Q: The starting design is a 65-residue minibinder against the RsbT co-antagonist protein RsbRD N-terminal domain-containing protein from Cystobacterineae.

Target: MPERNIHEEVITAWRKGWAGTLAPPALLDLFERALDALWRRAHMSLGEMTLMAIVDRVIHQGSEKFPPLARLKVETSGVHFGELRHSAQTLDRELLEESLVFLVYELLRVFGTLTGEILTPGLHAELQKVRGPSAASPEGKP

Starting design: ISPIEIAEIALSYIMSFFDESLDEMIEAAGGKHLEELKAAKKAFLKKQYKIFSDFLRGWAETTLQ

Structure prediction before any mutation:
Amino acid sequence: MPERNIHEEVITAWRKGWAGTLAPPALLDLFERALDALWRRAHMSLGEMTLMAIVDRVIHQGSEKFPPLARLKVETSGVHFGELRHSAQTLDRELLEESLVFLVYELLRVFGTLTGEILTPGLHAELQKVRGPSAASPEGKP
Amino acid sequence: ISPIEIAEIALSYIMSFFDESLDEMIEAAGGKHLEELKAAKKAFLKKQYKIFSDFLRGWAETTLQ
Repeated sequence: MPERNIHEEVITAWRKGWAGTLAPPALLDLFERALDALWRRAHMSLGEMTLMAIVDRVIHQGSEKFPPLARLKVETSGVHFGELRHSAQTLDRELLEESLVFLVYELLRVFGTLTGEILTPGLHAELQKVRGPSAASPEGKP
Repeated sequence: ISPIEIAEIALSYIMSFFDESLDEMIEAAGGKHLEELKAAKKAFLKKQYKIFSDFLRGWAETTLQ
């Protein structure tokens, strides 16, 4: 049974409505909401110390491939995007998007491995609820 | 609080989560093959303990540097 590929499939489906279309501020807002959704769902089961340790290690290791991730700060309260927002003004948009997509993928993969996939269905469901600005914003119709 | 202490707290917490989750799954099975399911639970806990412990130790070692 494919485990790692199912995370990739979920992320591909999640990106379909916005991939490549967001300027850096909107991109960062979207991923901040995504990380917060994953954090809150995992926190229900793992607690803040466990969650901080897992996410911090994933970010640290990921920053070796994607330097923009080094600007993220992890505390028991969550992942903080302030420094990355400041540095994003000088970053290539494609690199920023690729870095953040990798982070979400790697978090899902690592949580899957560490929990024997127990958390995976819930994490996938919460990620899919996080919509891009145009999809999440009422256009005056509703 | 030190990275080693954080890792110990985290490991204890996640093992409790696994224990409770697997008990719920065994209860949902309605009692069929109870001893086999208890043995599978024990094997899962042993496997995930090592995986999680190794991961958290790696995190703590990196953080101490």

How does the binder sit?

A: It lays two helices on a mostly helical site. The first meets target Leu46, Met49, Thr50 and Ile118. The second sets Phe55 against target Ile54, Val110 and Leu114, and Trp59 beside target Asp56 and Arg57. All structures and outcomes here are computed, not measured.

Q: What does changing binder Phe18 to Leu do?

A: The modelled interaction gets stronger, and this mutant becomes the working design. Phe18 touches target Thr115 and Ile118; leucine keeps only Thr115. Binder Phe17 gains target Leu46, while binder Phe44 and Ile51 lose target Ile118 and Leu114, respectively. A smaller hydrophobic residue may let its neighbour settle better.

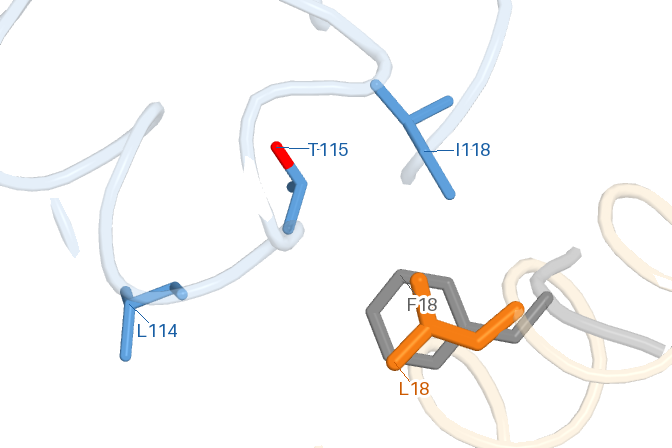
Binder Phe18 to Leu, with the old side chain gray, the new one orange, and target Leu114, Thr115 and Ile118 blue. Throughout, dashed lines are the polar contacts of just the one model drawn; the discussion ignores those that don't recur across predictions.

Q: And binder Thr62 to Trp?

A: This is expected to enhance affinity, so it is kept. Threonine reaches only target His60, whereas the broad indole ring also lies against Asp56, probably covering more of that helix.

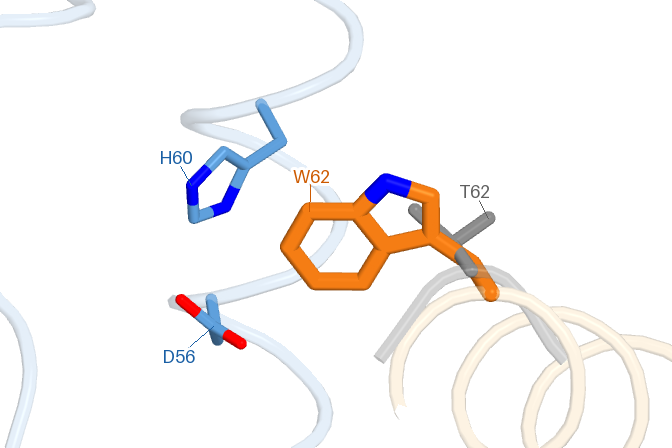
Binder Thr62 to Trp, with target Asp56 and His60.

Q: What about binder Trp59 to Tyr?

A: By the model, this mutant is far less likely to bind, so Trp59 stays. Tyrosine still touches target Ala53, Asp56 and Arg57, but gives up the Met52 contact and the hydrogen bond to Asp56, which seem to matter in this design.

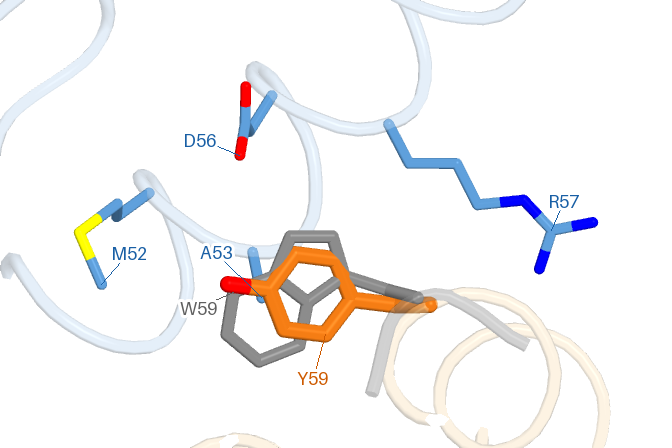
Binder Trp59 to Tyr, with target Met52, Ala53, Asp56 and Arg57.

Q: How does binder Leu18 to Glu fare?

A: Predicted affinity falls sharply, and leucine remains. Leu18 rests on target Thr115, but the mutant cannot be placed reliably. The cost of partly burying a charge is a plausible cause.

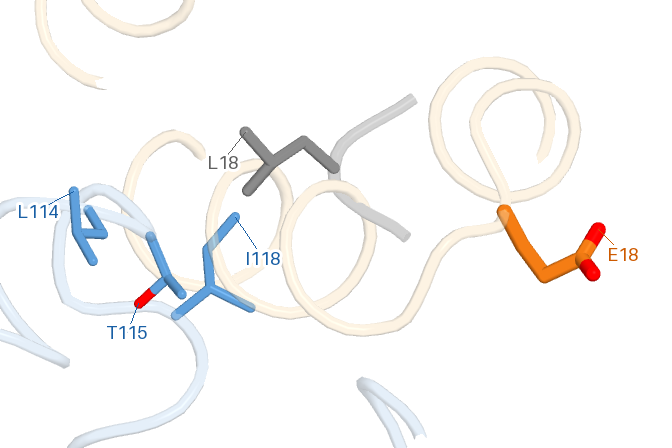
Binder Leu18 to Glu, overlaid on the earlier pose, with target Leu114, Thr115 and Ile118.

Q: And binder Phe55 to Pro?

A: The modelled interaction gets much weaker, and the change is dropped. Phe55 contacts target Ile54, Arg57, Val110 and Leu114, and its backbone hydrogen-bonds to Arg57. The mutant's position is uncertain, but proline removes the aromatic ring and probably disrupts the second helix.

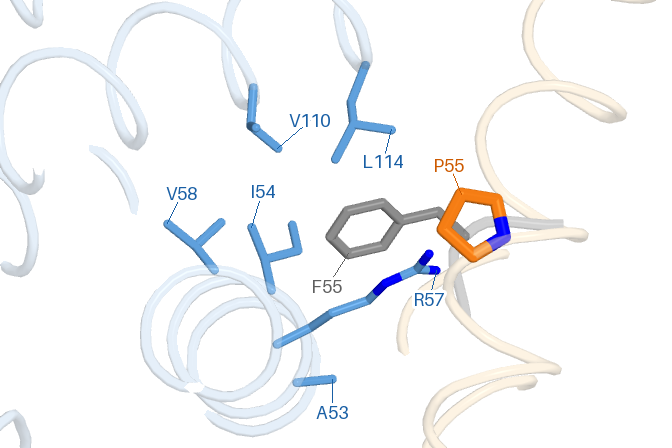
Binder Phe55 to Pro, overlaid on the earlier pose, with target Ile54, Arg57, Val110 and Leu114.

Q: What happens with binder Ile6 to Met?

A: It is expected to reduce affinity, so isoleucine stays. Both residues touch target Met49 and Met52. Elsewhere, the backbone of binder Ala10 gains a hydrogen bond to target Thr50, and binder Trp59 loses its packing against target Asp56. These shifts do not clearly explain the result.

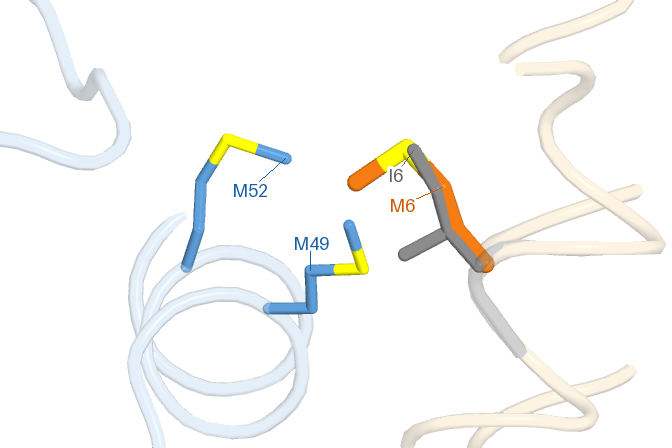
Binder Ile6 to Met, with target Met49 and Met52.

Q: And binder Ala10 to Val?

A: Binding becomes much less likely by the model, and alanine is retained. Alanine sits against target Thr50, and valine adds Met49. Despite that added contact, the branched side chain may crowd a tight spot, and it suits a helix less well.

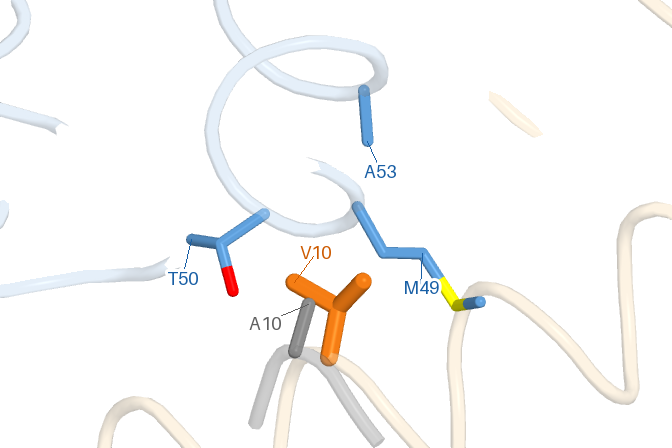
Binder Ala10 to Val, with target Met49, Thr50 and Ala53.

Q: What about binder Tyr13 to Asn?

A: The modelled interaction strengthens, and Asn13 joins the working design. Tyrosine lies over target Leu46 and Gly47, while asparagine hydrogen-bonds to target Thr50. A short amide appears to suit the surroundings of that hydroxyl better than a bulky ring.

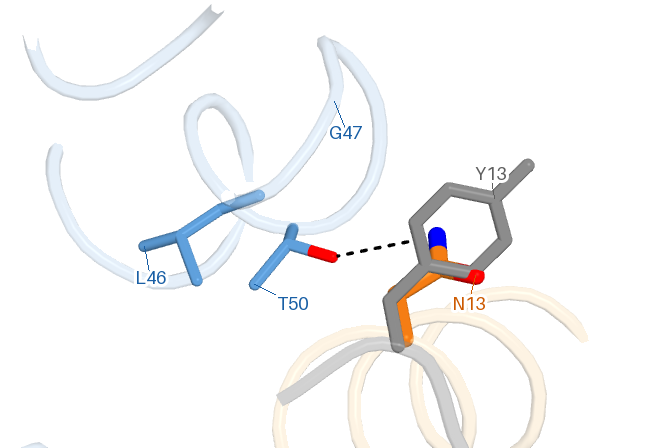
Binder Tyr13 to Asn, with target Leu46, Gly47 and Thr50.

Q: How does binder Phe44 to Ser do?

A: The mutant is less likely to bind, by the model, and is set aside. Phenylalanine covers Gly116 in a target loop, whereas serine makes no lasting contact, presumably being too short.

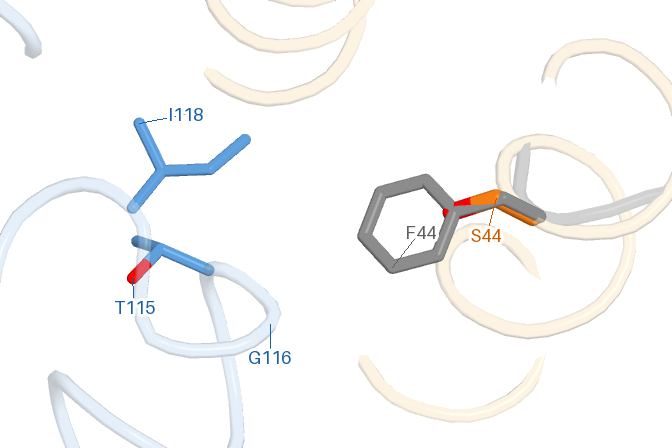
Binder Phe44 to Ser, with target Thr115, Gly116 and Ile118.

Q: And binder Trp59 to Val?

A: A large drop in affinity is expected, so it is not kept. Tryptophan spans target Ala53, Asp56 and Arg57, hydrogen-bonding to Asp56. Valine reaches only Arg57, and binder Ile6 loses target Met52. Valine seems too small for this surface.

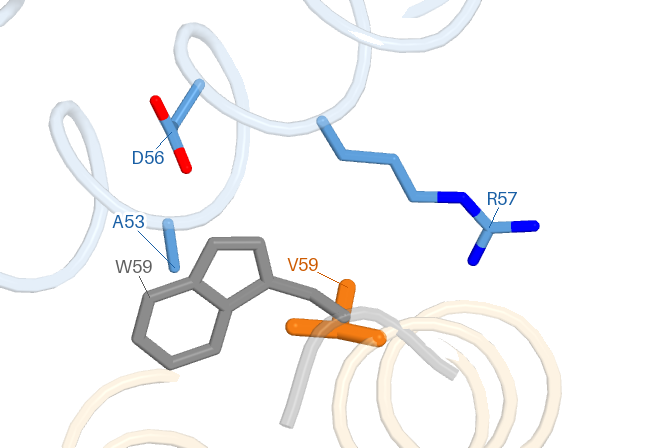
Binder Trp59 to Val, with target Ala53, Asp56 and Arg57.

Q: What about binder Trp59 to Met?

A: The modelled interaction is again far weaker, and tryptophan stays. Methionine keeps only target Ala53, and binder Ile6 loses target Met52. A new hydrogen bond from the backbone of binder Gly58 to target Arg57 apparently cannot replace a flat ring.

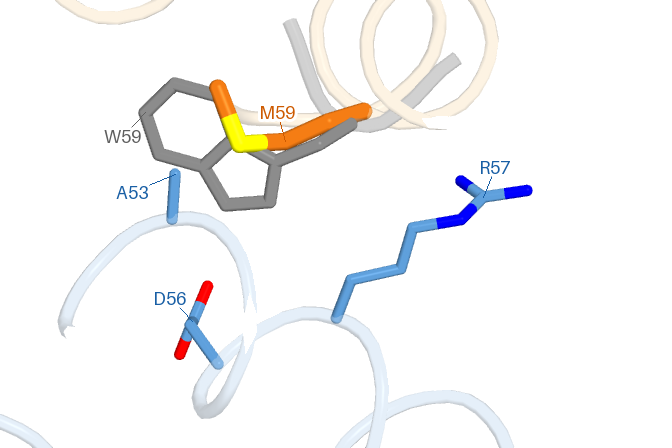
Binder Trp59 to Met, with target Ala53, Asp56 and Arg57.

Q: What does binder Thr63 to Arg do?

A: It makes binding more likely by the model and is carried forward. Threonine only grazes target Asp56. The longer, positively charged arginine forms a salt bridge with it, the likely source of the gain.

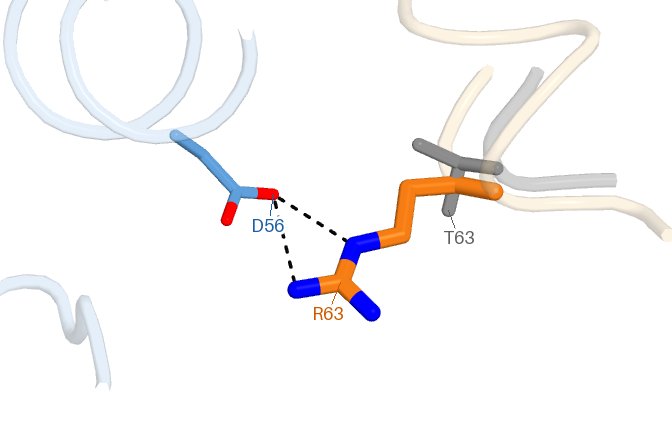
Binder Thr63 to Arg, with target Asp56.

Q: And binder Phe52 to Ile?

A: Predicted affinity rises, so the working design takes Ile52. Either residue contacts target Leu114, but binder Asn13 now also hydrogen-bonds to the backbone of target Leu46. Less bulk may help the first helix seat itself.

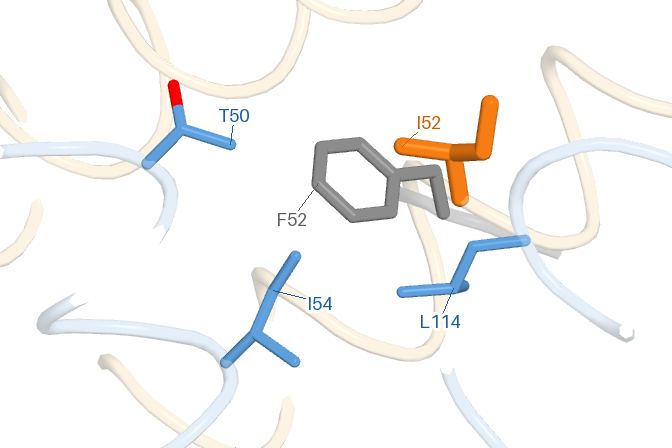
Binder Phe52 to Ile, with target Thr50, Ile54 and Leu114.

Q: How does binder Trp59 to Tyr fare in this working design?

A: The modelled interaction is about unchanged, and Trp59 stays. As before, tyrosine keeps target Ala53, Asp56 and Arg57 while losing Met52 and the hydrogen bond. Binder Arg63 may now compensate by holding target Asp56, though binder positions 13 and 52 also differ from the earlier comparison.

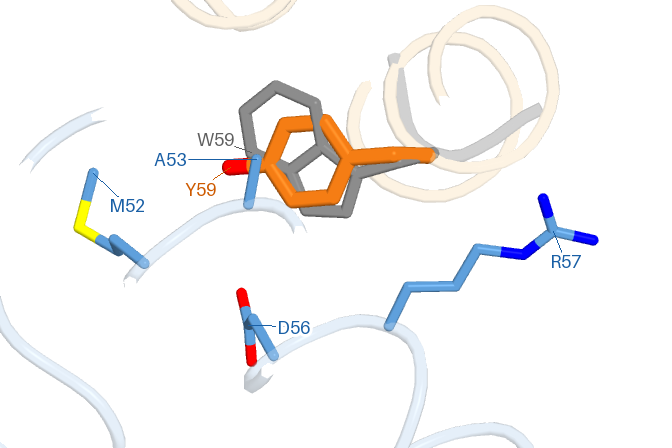
Binder Trp59 to Tyr, with target Met52, Ala53, Asp56 and Arg57.

Q: And binder Gly58 to Asp?

A: Expected affinity is much the same, so glycine remains. Glycine hardly meets target Arg57, while aspartate forms a salt bridge with it. The cost of drawing those charges away from water may cancel the benefit.

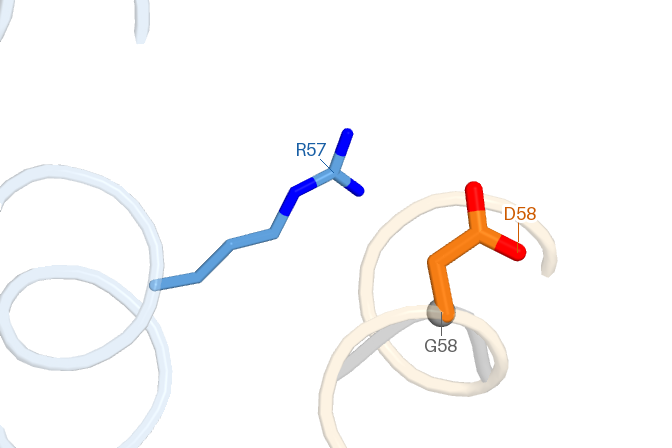
Binder Gly58 to Asp, with target Arg57.

Q: What about binder Ile9 to Tyr?

A: By the model, the mutant is about as likely to bind, and it is not adopted. Both side chains rest on target Met49, so the ring finds no new partner.

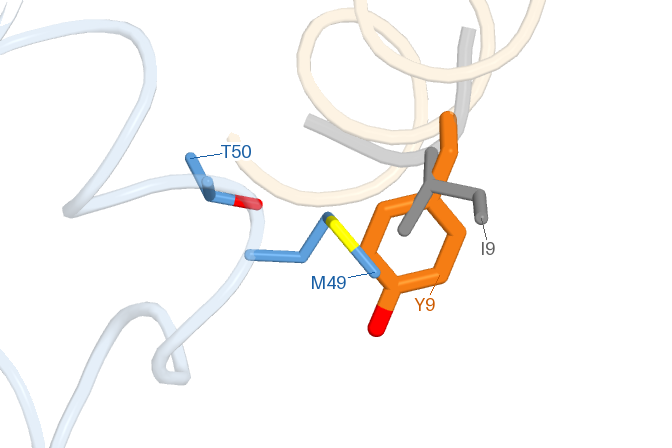
Binder Ile9 to Tyr, with target Met49 and Thr50.

Q: What happens with binder Phe55 to Trp?

A: The modelled interaction holds steady, and Phe55 is retained. Tryptophan preserves the contacts with target Ile54, Arg57, Val110 and Leu114 and the backbone hydrogen bond, although binder Trp59 loses target Met52. The patch seems to accept either ring.

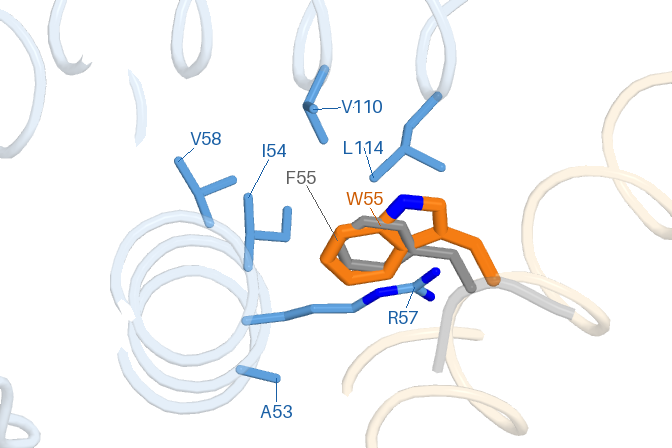
Binder Phe55 to Trp, with target Ile54, Arg57, Val110 and Leu114.

Q: And binder Lys46 to Ser?

A: Predicted affinity hardly moves, and lysine stays. Neither residue makes sustained contact with the target, which probably explains it.

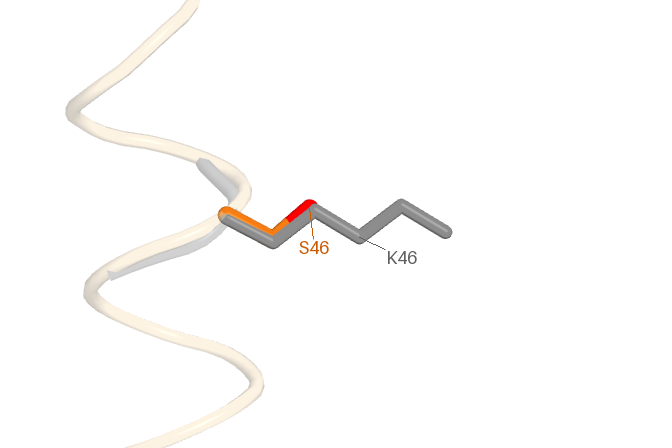
Binder Lys46 to Ser, with no target residue near enough to draw.

Q: What about binder Trp62 to Phe?

A: Little difference in affinity is expected, so Trp62 remains. Tryptophan touches target Asp56 and His60, here also hydrogen-bonding to His60. Phenylalanine keeps just the packing against His60, suggesting that an aromatic face is enough in this design.

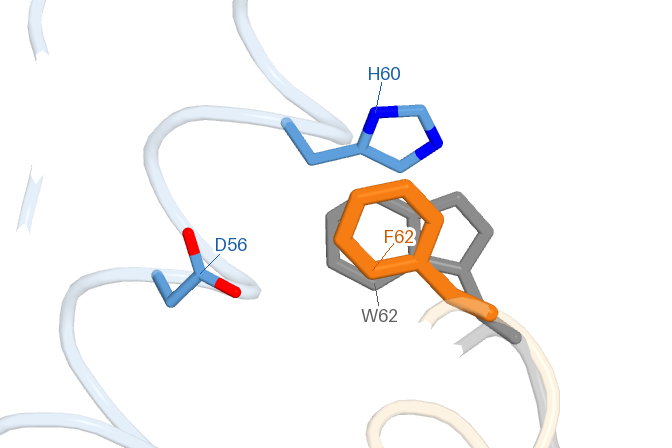
Binder Trp62 to Phe, with target Asp56 and His60.

Q: Which design ranks best overall?

A: The one combining Phe18 to Leu, Thr62 to Trp, Tyr13 to Asn, Thr63 to Arg and Phe52 to Ile. By the model, it is far more likely to bind than the start, and its interface is confidently predicted.

Its sequence: ISPIEIAEIALSNIMSFLDESLDEMIEAAGGKHLEELKAAKKAFLKKQYKIISDFLRGWAEWRLQ

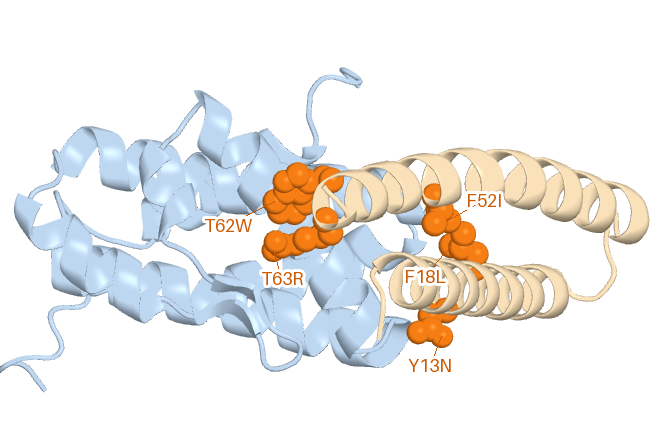
The whole final complex, with the target pale blue, the binder pale orange and side chains that differ from the start as orange spheres.

Q: What does this target want from a binder?

A: On the binder's second helix, the predictions favor a row of aromatics: Phe or Trp at 55 over target Ile54, Val110 and Leu114, Trp at 59 across target Ala53, Asp56 and Arg57, and Trp or Phe at 62 against target His60. Tyr serves at 59 only in the later design. They also favor binder Arg63 paired with target Asp56, Ile at 52, and Phe at 44 over the target loop.

On the first helix, they favor a small Ala10 and a hydrogen-bonding Asn13 at target Thr50, Ile6 against the target's methionines, and Leu18 on target Thr115. Binder Phe17, which reaches target Leu46 and Ile118, and binder Gln48, which hydrogen-bonds to the target backbone, also hold the interface, though neither is varied.

The predictions argue against proline at binder position 55, Val or Met at 59, Glu at 18, Val at 10, Met at 6 and Ser at 44. An added contact or salt bridge does not by itself ensure a stronger modelled interaction.